Nanobody variants against LysW

Our target is the lysine biosynthesis protein LysW from Streptomyces, possibly a single domain of it: MDKVACAHCGQDWVRCYERKDTGRKFFLCPECESVWDLEDDLQEDTDMYLSEYLLTGDPAKDWEIITPCG

Our starting nanobody, numbered sequentially along the chain, is: EVQLVESGGGLVKPGGSLRLSCAASGFTKKHSPMAWFRQAPGKEREFVSAIYFRGTAFYADSVKGRFTISRDNAKNSLYLQMNSLRAEDTAVYYCARRVATEDGGVYYGYYYWGQGTLVTVSS

Every structure and every effect on binding here comes from a prediction, with nothing measured at the bench.

We begin with F58Y, a change that seems to do nothing to predicted binding. In the binder's CDR2, Phe58 rests against the target's Ser51 and Glu52. Tyrosine keeps Ser51 and trades Glu52 for the target's Pro59, which the binder's Ala50 now touches too. It looks like an even exchange, and the starting design remains the incumbent, our best so far.

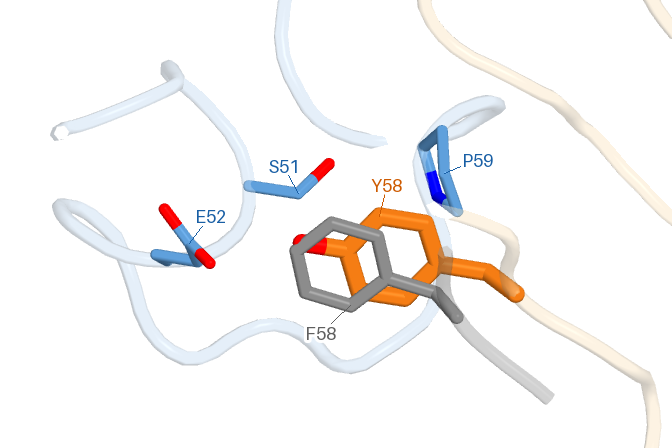
F58Y, with the old side chain in gray, the new one in orange, and target residues Ser51, Glu52 and Pro59 in blue. Only one of the repeated predictions is pictured each time, with dashes for its possible hydrogen bonds; a bond that most other predictions lack is treated as absent in the text.

With H31E, the modelled interaction is essentially unaffected. His31, in CDR1, lies against the target's Cys9, Gln11 and Glu31. Glutamate keeps the first two, while the backbone hydrogen bonds from binder positions 30 and 31 to the target's Glu31 disappear, at little apparent cost. We keep histidine.

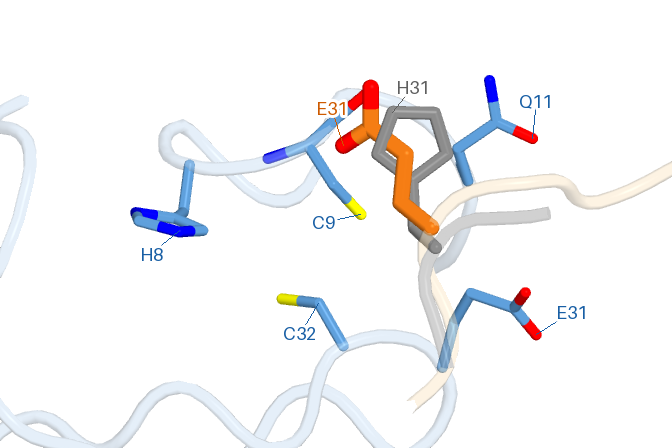
H31E beside the target's Cys9, Gln11 and Glu31.

The K30R design is predicted to bind on par with the incumbent. The binder's Lys30 hydrogen-bonds through its backbone to the target's Glu31, whereas arginine only grazes that residue. Neither forms a salt bridge, suggesting that positive charge does little here. Lysine stays.

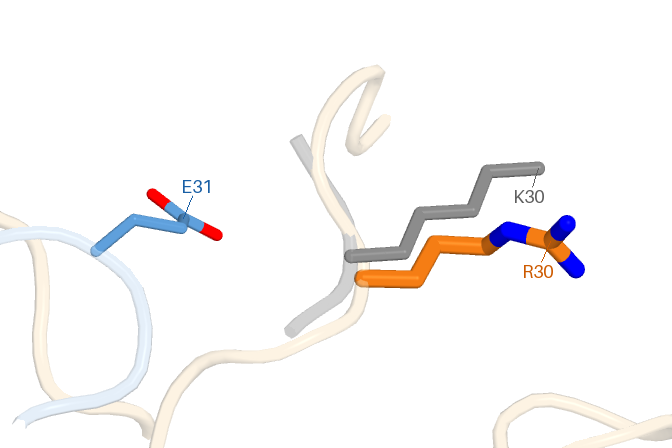
K30R beside the target's Glu31.

A100I probably makes a worse binder, according to the prediction. Ala100, in CDR3, sits against the target's Pro30, and with isoleucine the nanobody cannot be placed reliably. The bulkier, branched side chain may not fit, though we have no trustworthy contacts to confirm that. We keep alanine.

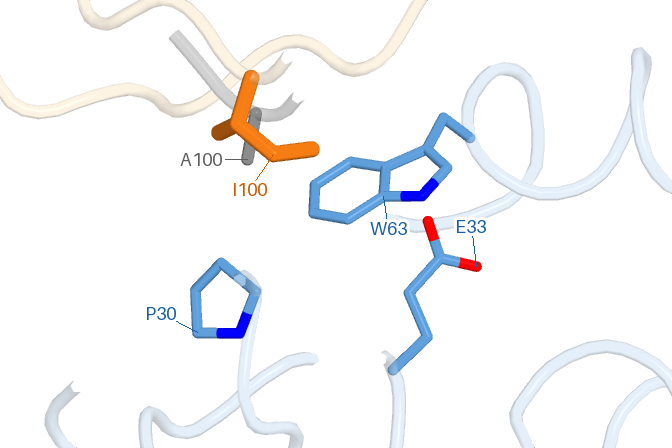
A100I among the target's Pro30, Glu33 and Trp63.

The Y107V change seems to help predicted binding. Tyr107, also in CDR3, touches the target's Arg15 and makes a backbone hydrogen bond to its Tyr17. Valine preserves both and adds the target's Pro30, so a compact nonpolar group may sit better against that proline ring. This design becomes the incumbent.

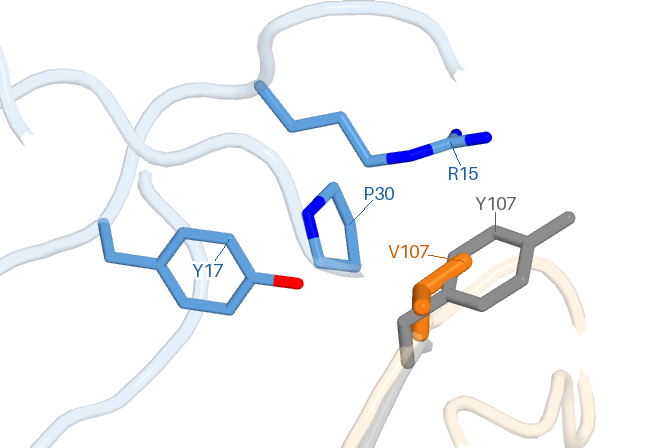
Y107V with the target's Arg15, Tyr17 and Pro30.

Add S32A, and the computed interaction benefits. Locally, the backbone hydrogen bond from this CDR1 position to the target's Glu31 fades to a marginal contact. Elsewhere, the binder's Lys29 settles against the target's Gln11, binder Pro33 meets target Cys32, and binder Arg97 forms a salt bridge with Glu31. Removing the hydroxyl perhaps lets the surrounding loops seat better. We carry Ala32 forward.

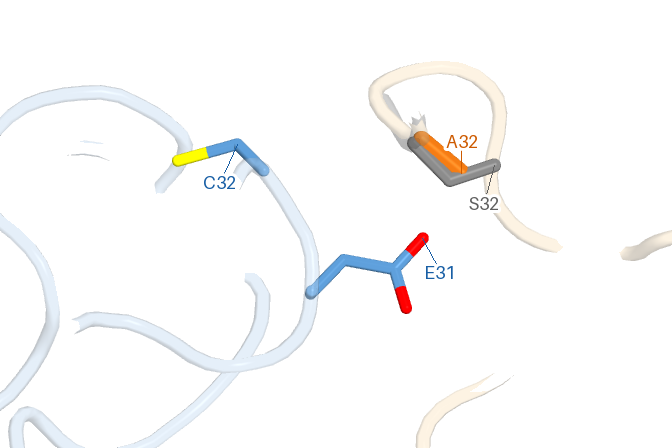
S32A next to the target's Glu31 and Cys32.

K30S+G109A is predicted to bind more tightly than the incumbent. In CDR1, Lys30 was only brushing the target's Gln11. Serine hydrogen-bonds to it, and its backbone bonds to both Gln11 and the target's Glu31. The binder's His31 also engages those residues more fully, although its Pro33 loses the target's Cys32. In CDR3, alanine supplies a methyl group against the target's Trp63, which glycine scarcely reached. Either mutation could account for the gain, and both enter the new incumbent.

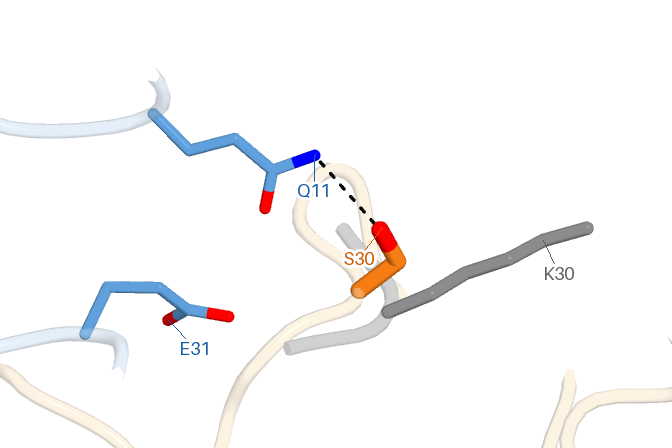
K30S with the target's Gln11 and Glu31.

R54N is probably neutral for predicted affinity. Arg54, in CDR2, touches and hydrogen-bonds to the target's His8, forms a salt bridge with its Asp45, and makes a backbone hydrogen bond to its Tyr49. Asparagine gives up His8 and Asp45, but keeps the backbone bond and leans on Tyr49. So the salt bridge appears replaceable. The incumbent keeps arginine.

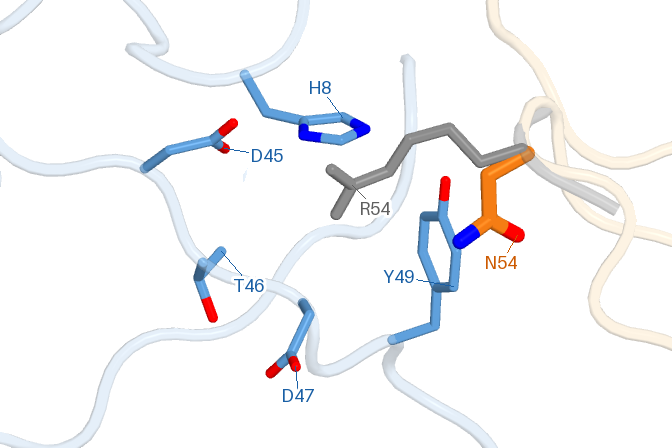
R54N near the target's His8, Asp45 and Tyr49.

The Y52S+A109M change seems to hurt predicted binding badly. Tyr52, in CDR2, spreads across the target's Glu33, Tyr49 and Ser51, hydrogen-bonding to the backbone and side chain of Ser51. Serine retains only Tyr49, and binder Arg54 and Thr56 lose their contacts with that residue. Met109 still touches the target's Trp63, but binder Val106 leaves target Pro68. Losing the aromatic ring is a plausible cause, though we cannot separate it from methionine's added bulk. Neither mutation is kept.

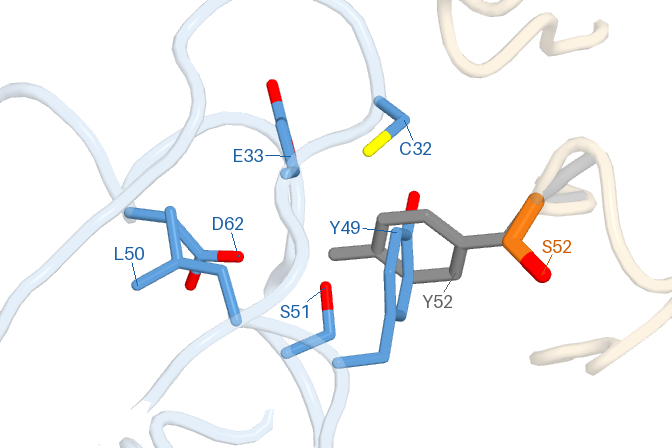
Y52S among the target's Glu33, Tyr49 and Ser51.

With K29E+Y108F, the modelled interaction suffers. Lys29, in CDR1, forms a salt bridge with the target's Asp12 and a hydrogen bond to the backbone of its Gln11. Glutamate loses both and brings negative charge toward an acidic patch, while binder Ser30 and His31 shed contacts too. In CDR3, Tyr108 touches the target's Trp63 and Pro68, and phenylalanine holds only Pro68. This pair alone cannot apportion the blame, and the incumbent stands.

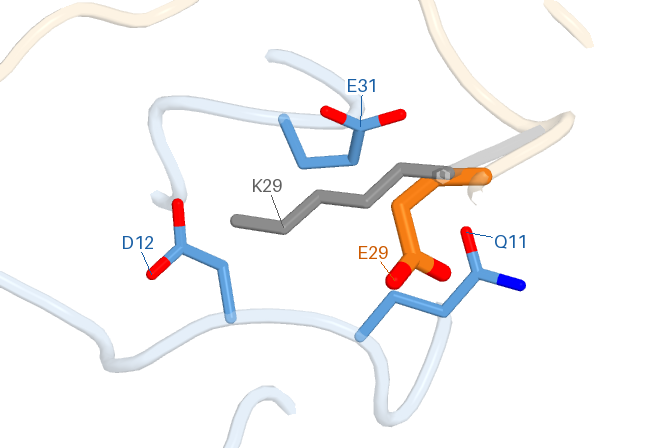
K29E with the target's Gln11, Asp12 and Glu31.

K29L is expected to bind far more loosely than the incumbent. No dependable binding geometry emerges, so we have no new contacts to inspect. Leucine cannot supply lysine's salt bridge or side-chain hydrogen bond, and presumably suits this polar patch of the target poorly. Lysine stays.

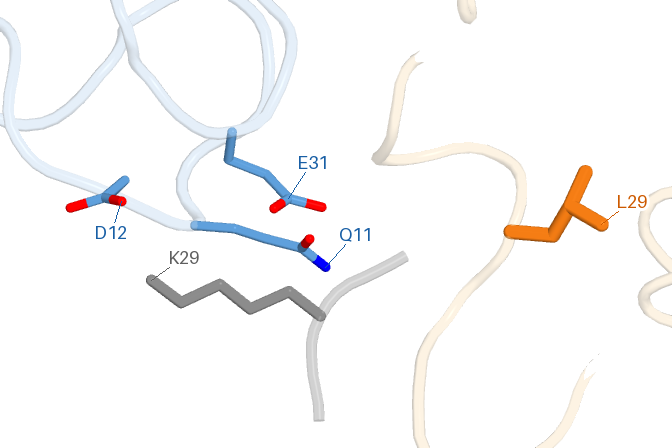
K29L laid onto the incumbent's pose, beside the target's Gln11, Asp12 and Glu31.

A109Q is probably a worse binder, as modelled. Like alanine, glutamine touches the target's Trp63, but its CDR3 neighbours change partners. Val106 loses the target's Pro68, and Val107 gains Trp63 while losing its backbone bond to the target's Tyr17. A new salt bridge from binder Glu102 to target Arg15 apparently fails to compensate. The longer side chain may displace the loop, and we keep alanine.

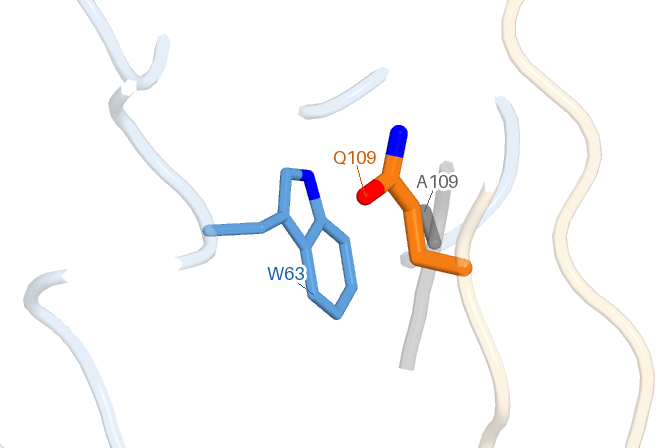
A109Q beside the target's Trp63.

The R54V change seems to hurt computed binding. Valine touches the target's Tyr49 but loses arginine's links to target His8 and Asp45, just as asparagine did. Unlike asparagine, it also loses the backbone hydrogen bond to Tyr49, and the binder's Thr56 comes off that residue. This suggests that the hold on Tyr49 matters more than the charge. Arginine remains.

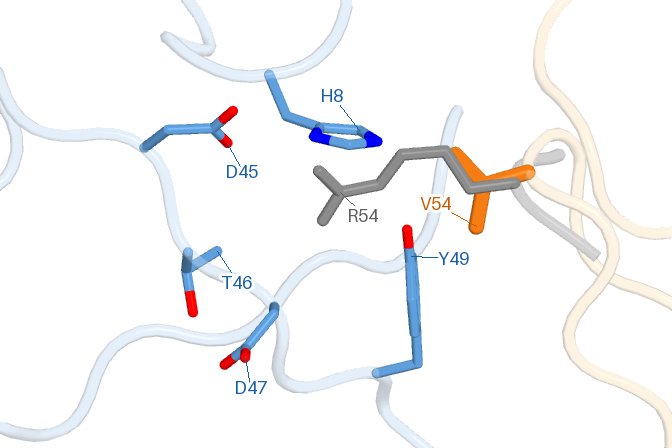
R54V near the target's His8, Asp45 and Tyr49.

With K29V+R54H, the predicted interaction suffers severely. The mutations remove the binder side chains that pair with the target's Asp12 and Asp45, and the resulting complex is too uncertain to read. It resembles the leucine result at position 29, but histidine may contribute as well. We keep neither.

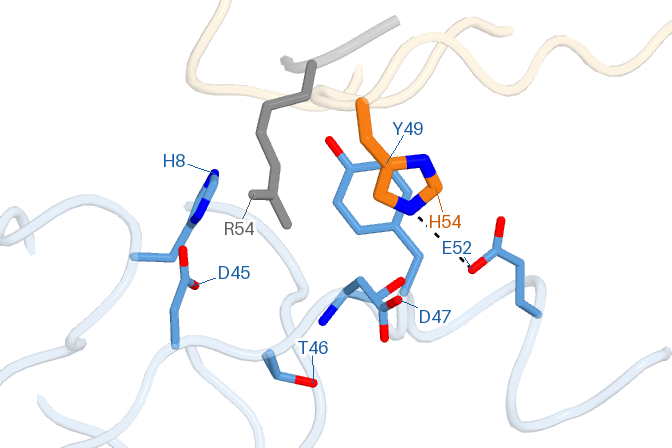
R54H among the target's His8, Asp45, Tyr49 and Glu52.

K29N is predicted to be a looser binder than the incumbent. Asparagine touches the target's Gln11 and hydrogen-bonds to its Glu31, but the salt bridge to target Asp12 is gone, and binder Ser30 and His31 lose backbone hydrogen bonds. Polarity alone apparently cannot replace lysine's reach and charge, so the incumbent holds.

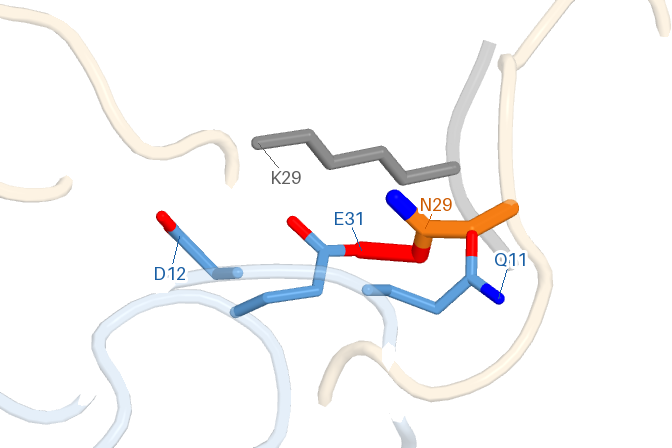
K29N with the target's Gln11, Asp12 and Glu31.

Y108F alone is probably a neutral change for modelled binding. Phenylalanine lies against the target's Trp63 and Pro68 just as tyrosine does, so the hydroxyl looks dispensable. That points to K29E as the likely culprit in the earlier pair. We retain tyrosine.

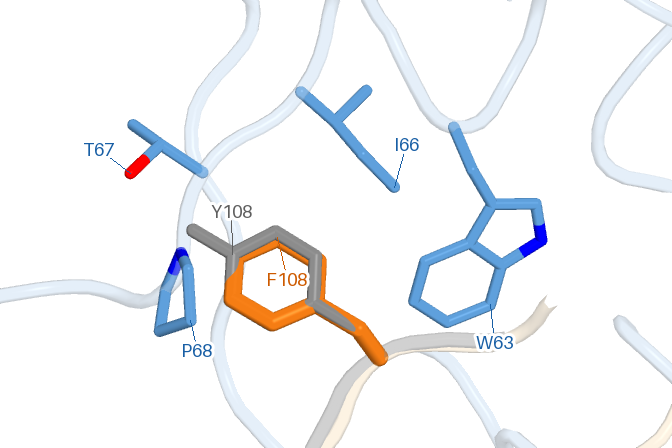
Y108F with the target's Trp63 and Pro68.

Our best design overall therefore carries K30S+S32A+Y107V+G109A. It is predicted to bind far better than the start, with moderate confidence in the modelled interface. Here is its sequence: EVQLVESGGGLVKPGGSLRLSCAASGFTKSHAPMAWFRQAPGKEREFVSAIYFRGTAFYADSVKGRFTISRDNAKNSLYLQMNSLRAEDTAVYYCARRVATEDGGVVYAYYYWGQGTLVTVSS

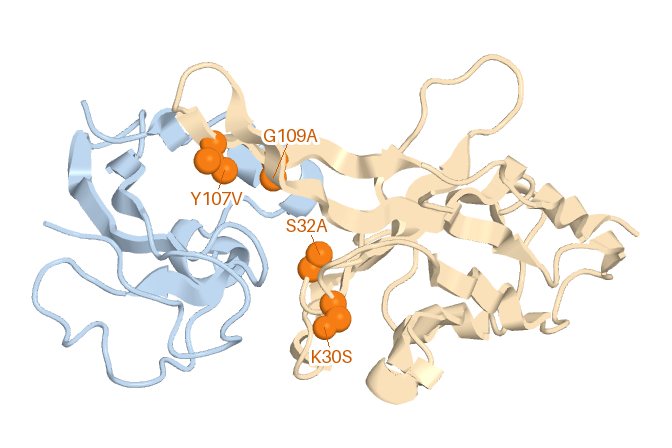
The whole final complex, with the target in pale blue, the binder in pale orange, and side chains that differ from the start as orange spheres.

So what does LysW want from a binder? In CDR1, the predictions favor lysine at position 29, facing the target's Asp12, followed by a stretch whose backbone bonds to the target's Gln11 and Glu31, with alanine at 32. In CDR2, they favor keeping Tyr52 against the target's Tyr49 and Ser51, and arginine or asparagine at 54 to preserve the backbone bond to Tyr49.

In CDR3, they favor compact nonpolar residues at 100 and 107 against the target's Pro30, and accept either tyrosine or phenylalanine at 108. The binder's small Ser30 and Ala109 are supported as a pair. Its Arg97 and Arg98 meet the target's Glu31 and Glu33, and framework Phe37 and Phe47 cover the target's Ala60 and Pro59, though these positions were never varied. The predictions argue against replacing Lys29, putting valine at 54, or adding bulk beyond alanine at 100 or 109.